Target, a SnoaL-like polyketide cyclase from Chitinophaga: MTTQEKNKIIVRKFNEEFLMNGDLEVFETVVDKDFINYNFPASEDTRTITRDFIYTLHKAITNRKLTIIDMLTEGDKVVTFKTIEGTLSAPFMNATVIGSKITLKIIDIVQLRDEKYIGHWSVREVII

Starting binder, a 112-residue nanobody (VHH): EVQLVESGGGLVQAGGSLRLSCVASGIILGDFNMAWYRQPPGNERDWVATILIFRIKYADSVKGRFTVSRDNAKNTLYLQMNSLEPEDTATYYCWDLLILIWGQGTLVTVSS

Folding the sequences together gives this model.
């Protein structure tokens, strides 16, 4: 199994077990101690901010369904195009109508080294 | 429209205190992943403090002097600044790390 094939498996596991189900042990195992989320200023503890995002996500969106639309690799990076659909259960950004359907449309890039996350970039669109 | 508006800046003598406010409209401020930054005249923005889920982190230069708090009913984040020094002179910004927006800033000038 190539490194790129292994990396796709790791990214799928992270999406399914950590992002969707909140398995913090998966986060601590998969995400390197030196990990940087480049969406945030370099002065921030971006690893902690990334871990803690699931508390916001899980509070705000219930009955979550992940759809991985595509997953591409180049070198040490995995690009994932995905949606997370669900029911709005707490205010989230400018979405405030509790009980409505919400969709997060996400493209992210993860950089891996030795089967661990070392970098992350993403763009997201909230559809309501 | 989504906005963060800072206020409470002004001129203060060294050793004095100010309380800055950051009021959000168009969004509800999260309980965490909020930050304060400052930009000294002619310099880049410097980190001041970040509210994380289980703790608030402060830059070494402000520890013990600055305190972050919030009022959920008013959708407002606060920065209490005590024992101010001339080096604290800057435009202060709040930042929402979830949606990556900045406020307009409020100027604090600390005179000798």
């Amino acid at each position: 199994m190539t490194t790129q094939e292994k990396n796709k498996i790791i990214v799928r596991k992270f999406n399914e077990e950590f992002l969707m189900n909140g398995d913090l042990e998966v986060f601590e195992t998969v995400v390197d101690k030196d990990f940087i989320n480049y969406n945030f200023p370099a002065s921030e503890d971006t690893r902690t901010i990334t871990r803690d995002f699931i508390y916001t996500l899980h509070k705000a969106i219930t009955n979550r369904k992940l759809t991985i639309i595509d997953m591409l690799t180049e070198g040490d990076k995995v690009v994932t195009f995905k949606t997370i659909e669900g029911t709005l259960s707490a205010p989230f950004m400018n979405a405030t109508v509790i009980g409505s359907k919400i969709t997060l449309k996400i493209i992210d890039i993860v950089q891996l080294r030795d089967e661990k996350y070392i970098g992350h970039w993403s763009v997201r669109e909230v559809i309501i | 429209e989504v906005q963060l508006v800072e206020s409470g800046g002004g001129l203060v003598q060294a050793g004095g205190s100010l309380r800055l406010s950051c009021v959000a409209s168009g969004i509800i401020l999260g309980d965490f992943n909020m930050a304060w930054y400052r930009q000294p005249p002619g310099n880049e923005r410097d980190w001041v403090a970040t509210i994380l889920i289980f703790r608030i982190k402060y830059a070494d230069s402000v520890k013990g002097r600055f305190t972050v708090s919030r009022d959920n009913a008013k959708n407002t984040l606060y920065l209490q600044m005590n024992s101010l020094e001339p080096e604290d002179t800057a435009t202060y910004y709040c930042w929402d790390l979830l949606i990556l927006i900045w406020g307009q800033g409020t100027l604090v000038t600390v005179s000798s």

The site comprises a target loop from Phe40 to Asp45, a helical stretch from Thr48 to Lys59, a second loop around Pro91 and Met93, and Arg124 on a strand. The nanobody meets it with all three CDRs and part of its framework. Numbering is sequential along each chain, and residues belong to the binder unless marked as the target's. All structures and binding effects described here are computed, and none is measured. Each design is compared with its parent, the best design so far.

With Asn33 to Val and Leu98 to Ala, the first design is predicted to be far better than the starting binder. In CDR1, Val33 rests against target Ile49, which Asn33 only grazes. In CDR3, Ala98 gives up contact with target Phe53 and a backbone hydrogen bond to target Arg124, and bonds backbone to backbone with target Met93. Framework Tyr37 moves its hydrogen bonds from target Ser43 and Glu44 to the backbone of target Pro41 and Ala42. The binder may be seated better overall, though neither swap can be credited alone. Both are carried forward.

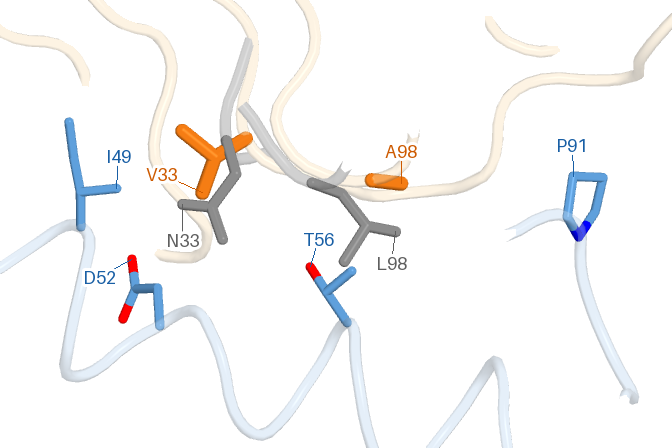
Asn33 to Val and Leu98 to Ala near target Ile49, Asp52, Thr56 and Pro91, with the old binder laid onto the new pose, old side chains gray, new ones orange and target residues blue. Dashes in these pictures mark polar contacts in a single prediction; the description keeps to bonds found in a majority of the models.

Ile27 to Val, in CDR1, makes no appreciable difference to predicted complex formation. The shorter side chain keeps target Pro91 and loses target Thr96, suggesting that the latter contact adds little. The parent stays.

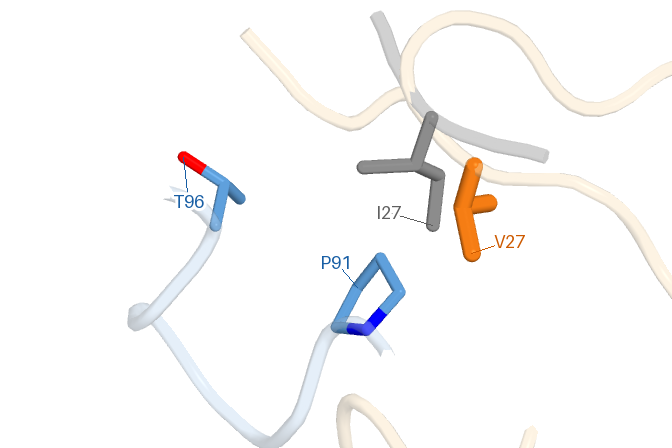
Ile27 to Val beside target Pro91 and Thr96.

The effect of Ile99 to Thr is improved target engagement in the model. In CDR3, Ile99 lies against target Met93, whereas the smaller, more polar threonine hardly reaches it. The contacts do not explain the gain. Thr99 is kept.

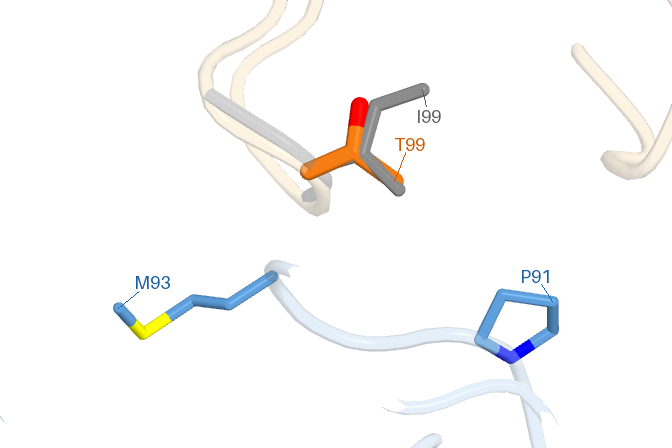
Ile99 to Thr beside target Pro91 and Met93.

Following Leu52 to Ile and Lys57 to Arg, both in CDR2, the nanobody is predicted to bind much more weakly. Arg57 preserves the salt bridge to target Asp45, but residue 52 leaves target Thr48 and Ile49 for target Asp52. The pose shifts, and Val33 also loses target Ile49. Isoleucine branches closer to the backbone and may fit the helix poorly, although the swaps are not tested separately. Both are dropped.

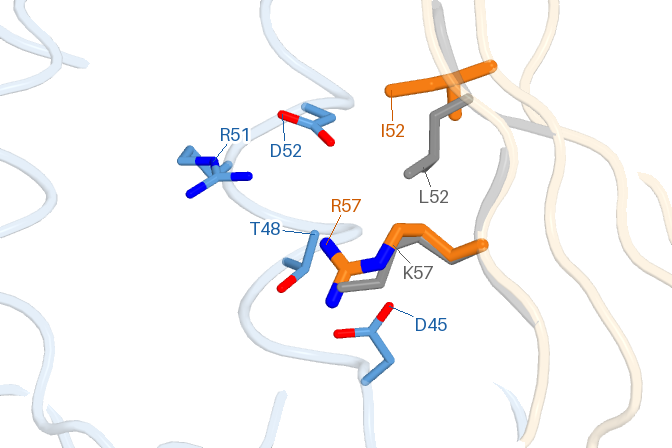
Leu52 to Ile and Lys57 to Arg near target Asp45, Thr48, Arg51 and Asp52, with the old binder laid onto the new pose.

With Phe32 to Tyr in CDR1 and Phe54 to Leu in CDR2, the design is computed to be about equivalent to the parent. Tyr32 retains target Thr56 but not Lys59, and residue 54 trades contact with target Tyr55 for a faint one with target Asp52. Neither lost contact appears essential, and neither swap is adopted.

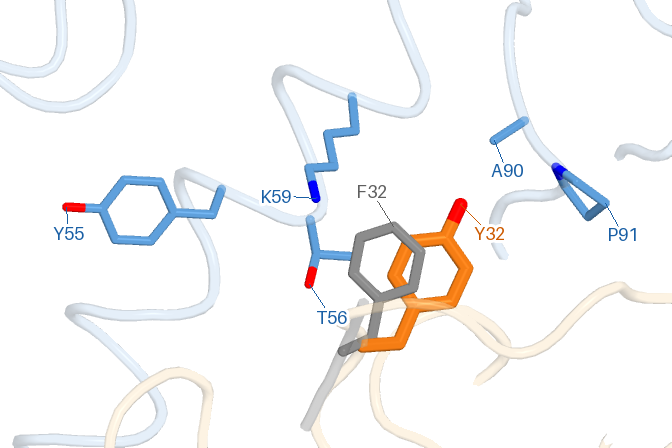
Phe32 to Tyr among target Tyr55, Thr56, Lys59, Ala90 and Pro91.

Gly26 to Arg and Asp31 to Tyr, both in CDR1, bring a predicted gain in complex formation. Residue 26 goes from brushing target Pro91 to brushing target Thr96, and residue 31 has no stable partner before or after. Leu97 gains target Asp52, while Ile27, Phe32 and Val33 lose target Pro91, Thr56 and Ile49, respectively. These contacts offer no clear explanation, though a more positive binder may suit the acidic residues of the site. Both swaps enter the parent.

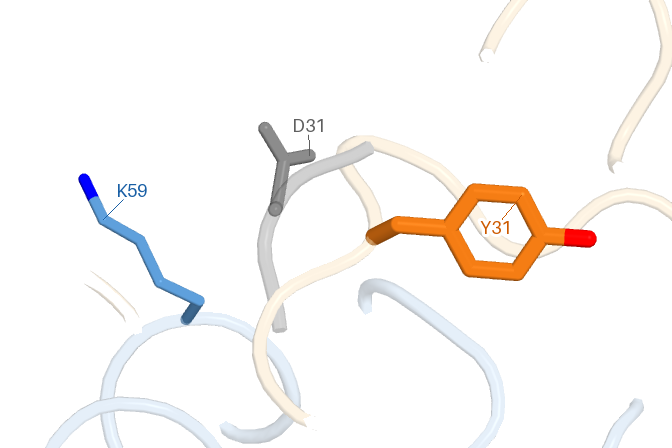
Asp31 to Tyr with target Lys59.

For Phe54 to Asp together with Leu100 to Gln, modelled target engagement improves on the parent. Phe54, which in this parent leans on target Arg51, gives way to a carboxylate that forms a salt bridge with it, despite the like charge of target Asp52 nearby. In CDR3, Gln100 replaces nonpolar contacts with target Phe40 and Met93 by a hydrogen bond to target Arg124. Leu29 also gains target Lys59 and Ala90, while Arg55 comes near the like-charged target Arg51. Giving the target arginines polar partners plausibly helps, but each swap's share is unknown. Both are carried forward.

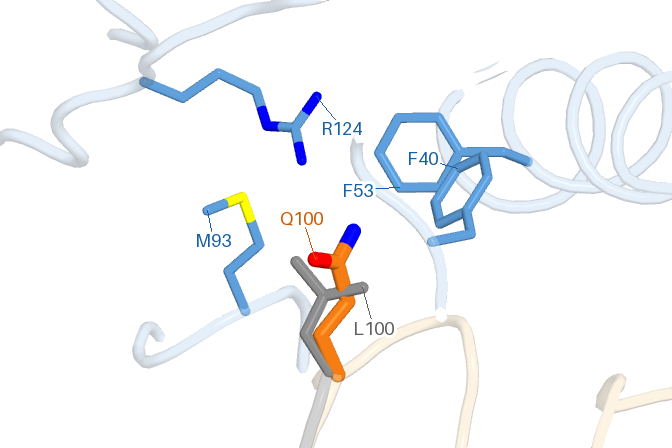
Leu100 to Gln among target Phe40, Phe53, Met93 and Arg124.

After Arg26 to Leu and Arg55 to Leu, the nanobody is expected to bind about as strongly as before. Leu26 loses the hydrogen bonds that Arg26 now makes to target Thr96. In CDR2, Leu55 loses a hydrogen bond to target Thr48 but also removes a positive charge beside target Arg51, so the effects may offset each other. Both arginines stay.

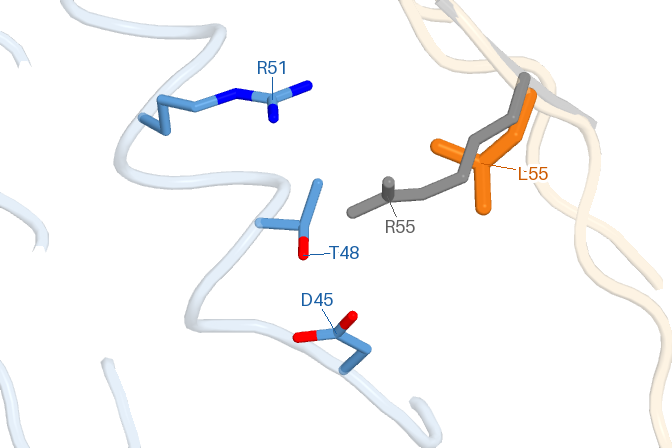
Arg55 to Leu near target Asp45, Thr48 and Arg51.

Ile27 to Leu with Trp95 to Val is predicted to be far worse than the parent. In the parent, Ile27 only skims target Pro91, while Trp95 in CDR3 covers target Phe40 and Pro41. The variant cannot be placed reliably on the target, so its contacts are unknown. Loss of the broad indole ring is the likelier cause, although it is not isolated. The pair is discarded.

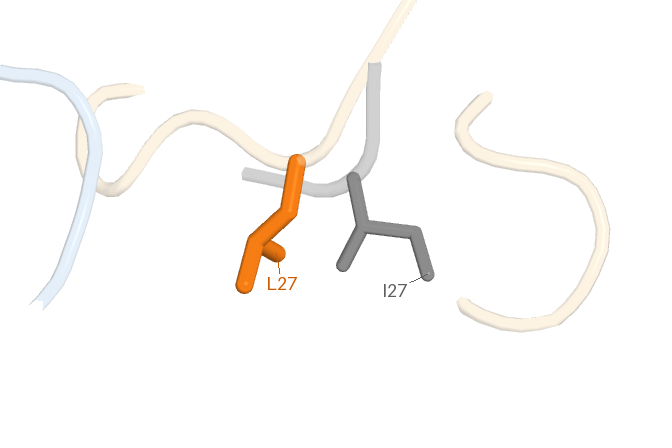
Ile27 to Leu, with the variant laid onto the parent's pose and no target residue close enough to draw.

Ile28 to Thr leaves computed complex formation essentially unchanged. Neither side chain at this CDR1 position holds a lasting target contact, and neighboring Leu29 loses target Lys59 and Ala90 without evident cost. Ile28 is retained.

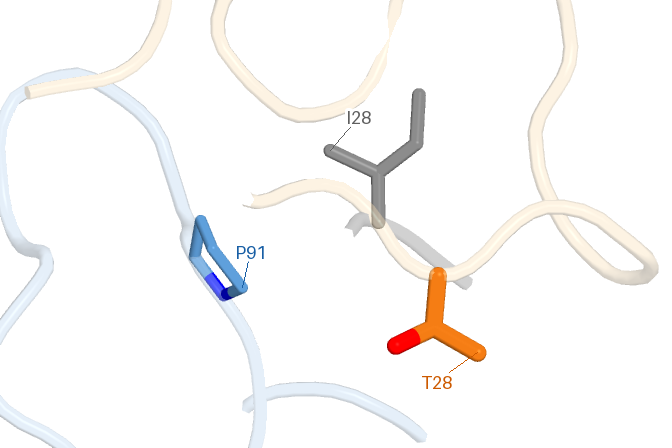
Ile28 to Thr with target Pro91.

With Tyr31 to Leu, predicted target engagement is comparable to the parent's. Tyr31 now lies along target Lys59, whereas leucine finds no consistent partner, so the ring's contact seems dispensable. The swap is not kept.

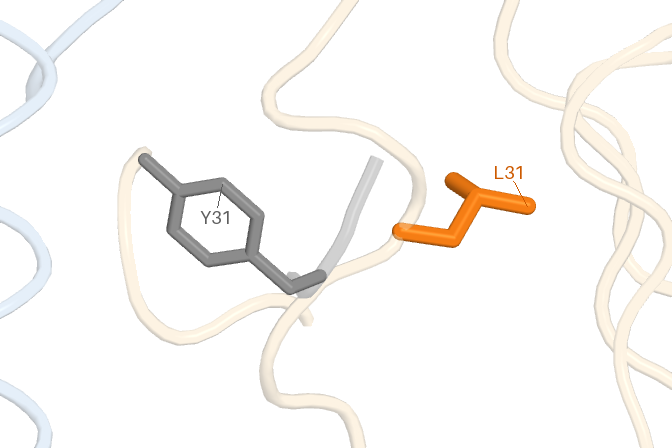
Tyr31 to Leu, with the old binder laid onto the new pose and no target residue close enough to draw.

Following Ala59 to Leu in CDR2, predicted binding is about as strong as before. Both side chains sit just within reach of target Glu44, so the added bulk finds nothing new to cover. Gln100 loses its hydrogen bond to target Arg124, which suggests that this bond is not decisive alone. The parent stands.

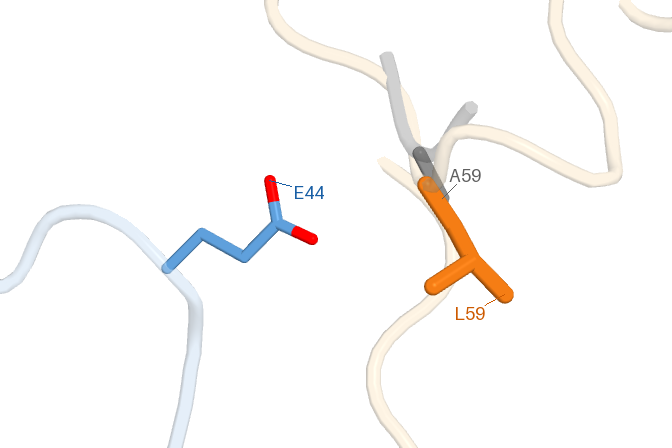
Ala59 to Leu beside target Glu44.

Leu29 to Val with Tyr31 to Glu is modelled as roughly equivalent to the parent. Leu29 spans target Thr56, Lys59 and Ala90, of which the shorter valine reaches only the alanine. Glu31 grazes target Tyr55 and does not pair with target Lys59. This part of CDR1 appears to tolerate reduced contact. Neither swap is taken up.

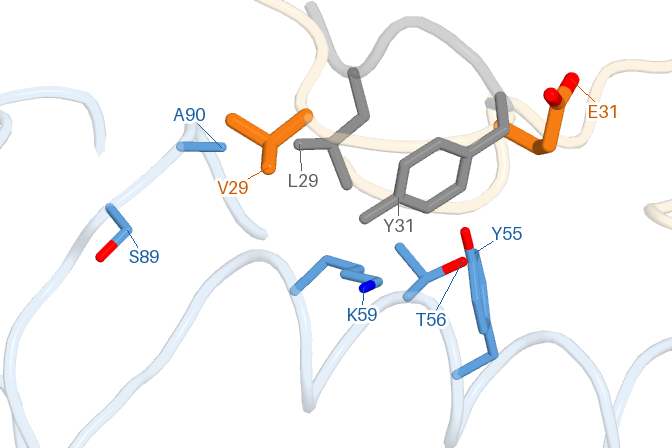
Leu29 to Val and Tyr31 to Glu among target Tyr55, Thr56, Lys59, Ser89 and Ala90.

Tyr31 to Phe and Tyr58 to Leu have no clear consequence for predicted complex formation. Phe31 meets target Lys59 as tyrosine does, so that contact does not need the hydroxyl. Residue 58, in CDR2, remains at the fringe of target Glu44. The parent keeps both tyrosines.

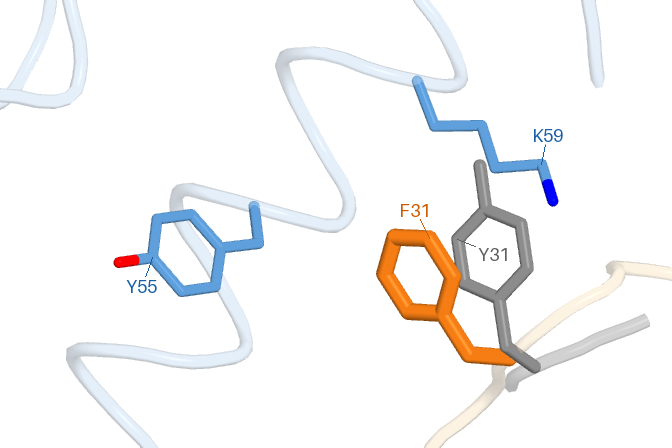
Tyr31 to Phe beside target Tyr55 and Lys59.

The effect of Leu29 to His and Leu97 to Tyr is reduced target engagement in the model. In CDR3, Leu97 sits among target Phe40, Ile49, Asp52 and Phe53. Tyr97 keeps the phenylalanines but otherwise contacts target Met93 and Arg124, hydrogen bonding to the latter. His29 leaves target Thr56, Lys59 and Ala90 for marginal contact with target Met93, Asn94 and Thr96. The pose is different, perhaps because tyrosine is too large for the leucine's place, though His29 may contribute. Both swaps are dropped.

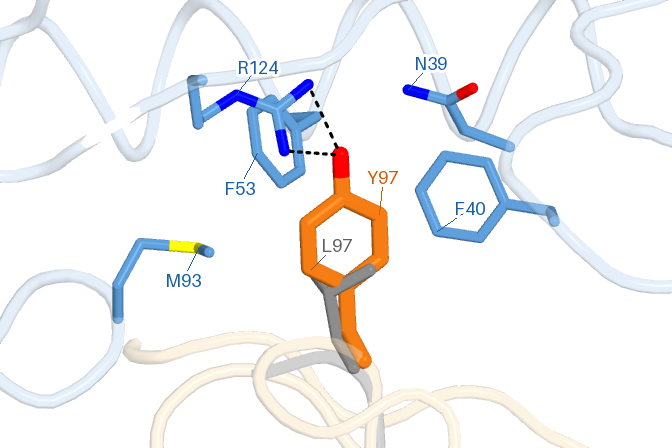
Leu97 to Tyr among target Asn39, Phe40, Phe53, Met93 and Arg124, with the old binder laid onto the new pose.

After Lys57 to Leu and Thr99 to Ser, the nanobody is expected to bind about as well as the parent. Leu57 still touches target Asp45 but cannot form the salt bridge. Thr99 rests on target Pro91 in this parent, whereas Ser99 only brushes target Met93. The salt bridge seems to add little, possibly because water competes for its charges. The parent is unchanged.

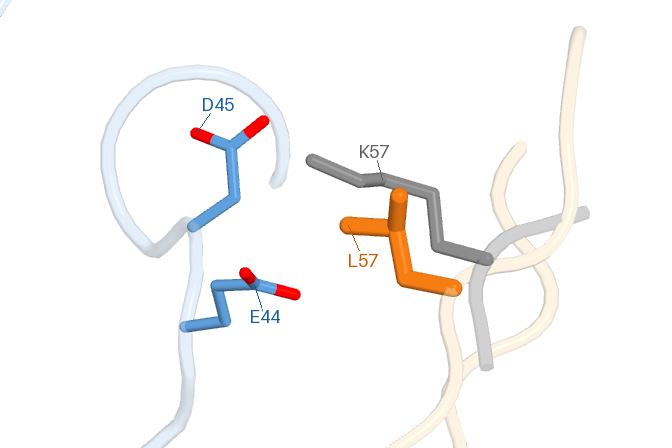
Lys57 to Leu beside target Glu44 and Asp45.

With Tyr31 to Asp and Ile53 to Glu, the design is predicted to be far worse than the parent. Asp31 gains a salt bridge to target Lys59. In CDR2, however, Ile53 lies against target Asp52 and Tyr55 and makes a backbone hydrogen bond to the aspartate, while Glu53 offers only a hydrogen bond to the tyrosine. Leu29 and Val2 also lose contacts. Replacing a nonpolar side chain with an acid near target Asp52 is a plausible cause, but Asp31 also reverses part of an earlier favorable pair. Neither swap is kept.

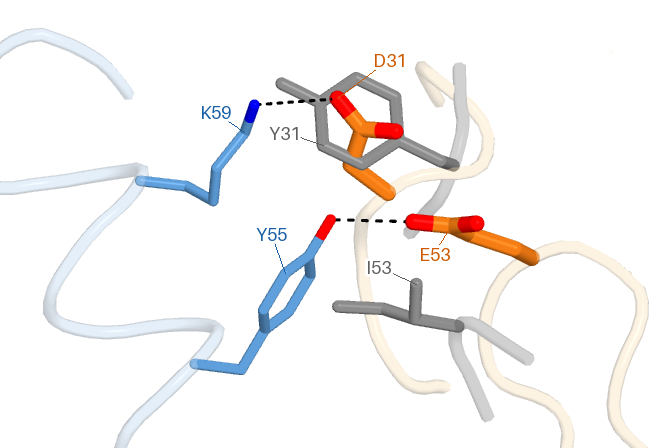
Tyr31 to Asp and Ile53 to Glu near target Tyr55 and Lys59, with the old binder laid onto the new pose.

The best design overall is the one completed by Phe54 to Asp and Leu100 to Gln, and it also carries Arg26, Tyr31, Val33, Ala98 and Thr99. It is predicted to be far better than the start, with a confidently modelled interface.

Its sequence is: EVQLVESGGGLVQAGGSLRLSCVASRIILGYFVMAWYRQPPGNERDWVATILIDRIKYADSVKGRFTVSRDNAKNTLYLQMNSLEPEDTATYYCWDLATQIWGQGTLVTVSS

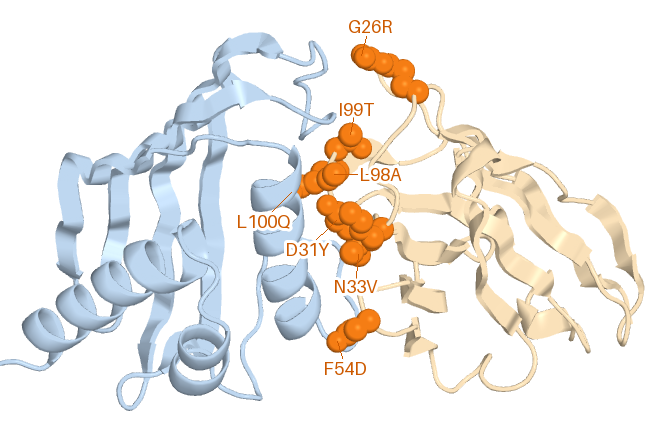
The final complex, with the target pale blue, the binder pale orange and side chains that differ from the start as orange spheres.

Against this target, the predictions favor a closely fitted nonpolar core. Trp95 provides a large ring over target Phe40 and Pro41, Leu97 sits between target Phe40 and the helix, and Leu52 and Ile53 lay aliphatic side chains along that helix. Framework Tyr37, Trp47 and Trp102 support the target loop from Pro41 to Glu44. Compact residues are favored around this core, namely Val33 together with Ala98, and Thr99 in place of isoleucine. Asp54 and Gln100 are favored jointly as polar partners for target Arg51 and Arg124, and Arg26 is favored together with Tyr31.

Positions 27, 28, 31, 58 and 59 accept some substitutions with little predicted effect, and individual polar contacts at 26, 55, 57 and 100 appear expendable. The predictions argue against disturbing the core with a small residue at 95, a bulky aromatic at 97, beta branching at 52 or an acid at 53. Each of these cautions is inferred from a design that also carries a second swap.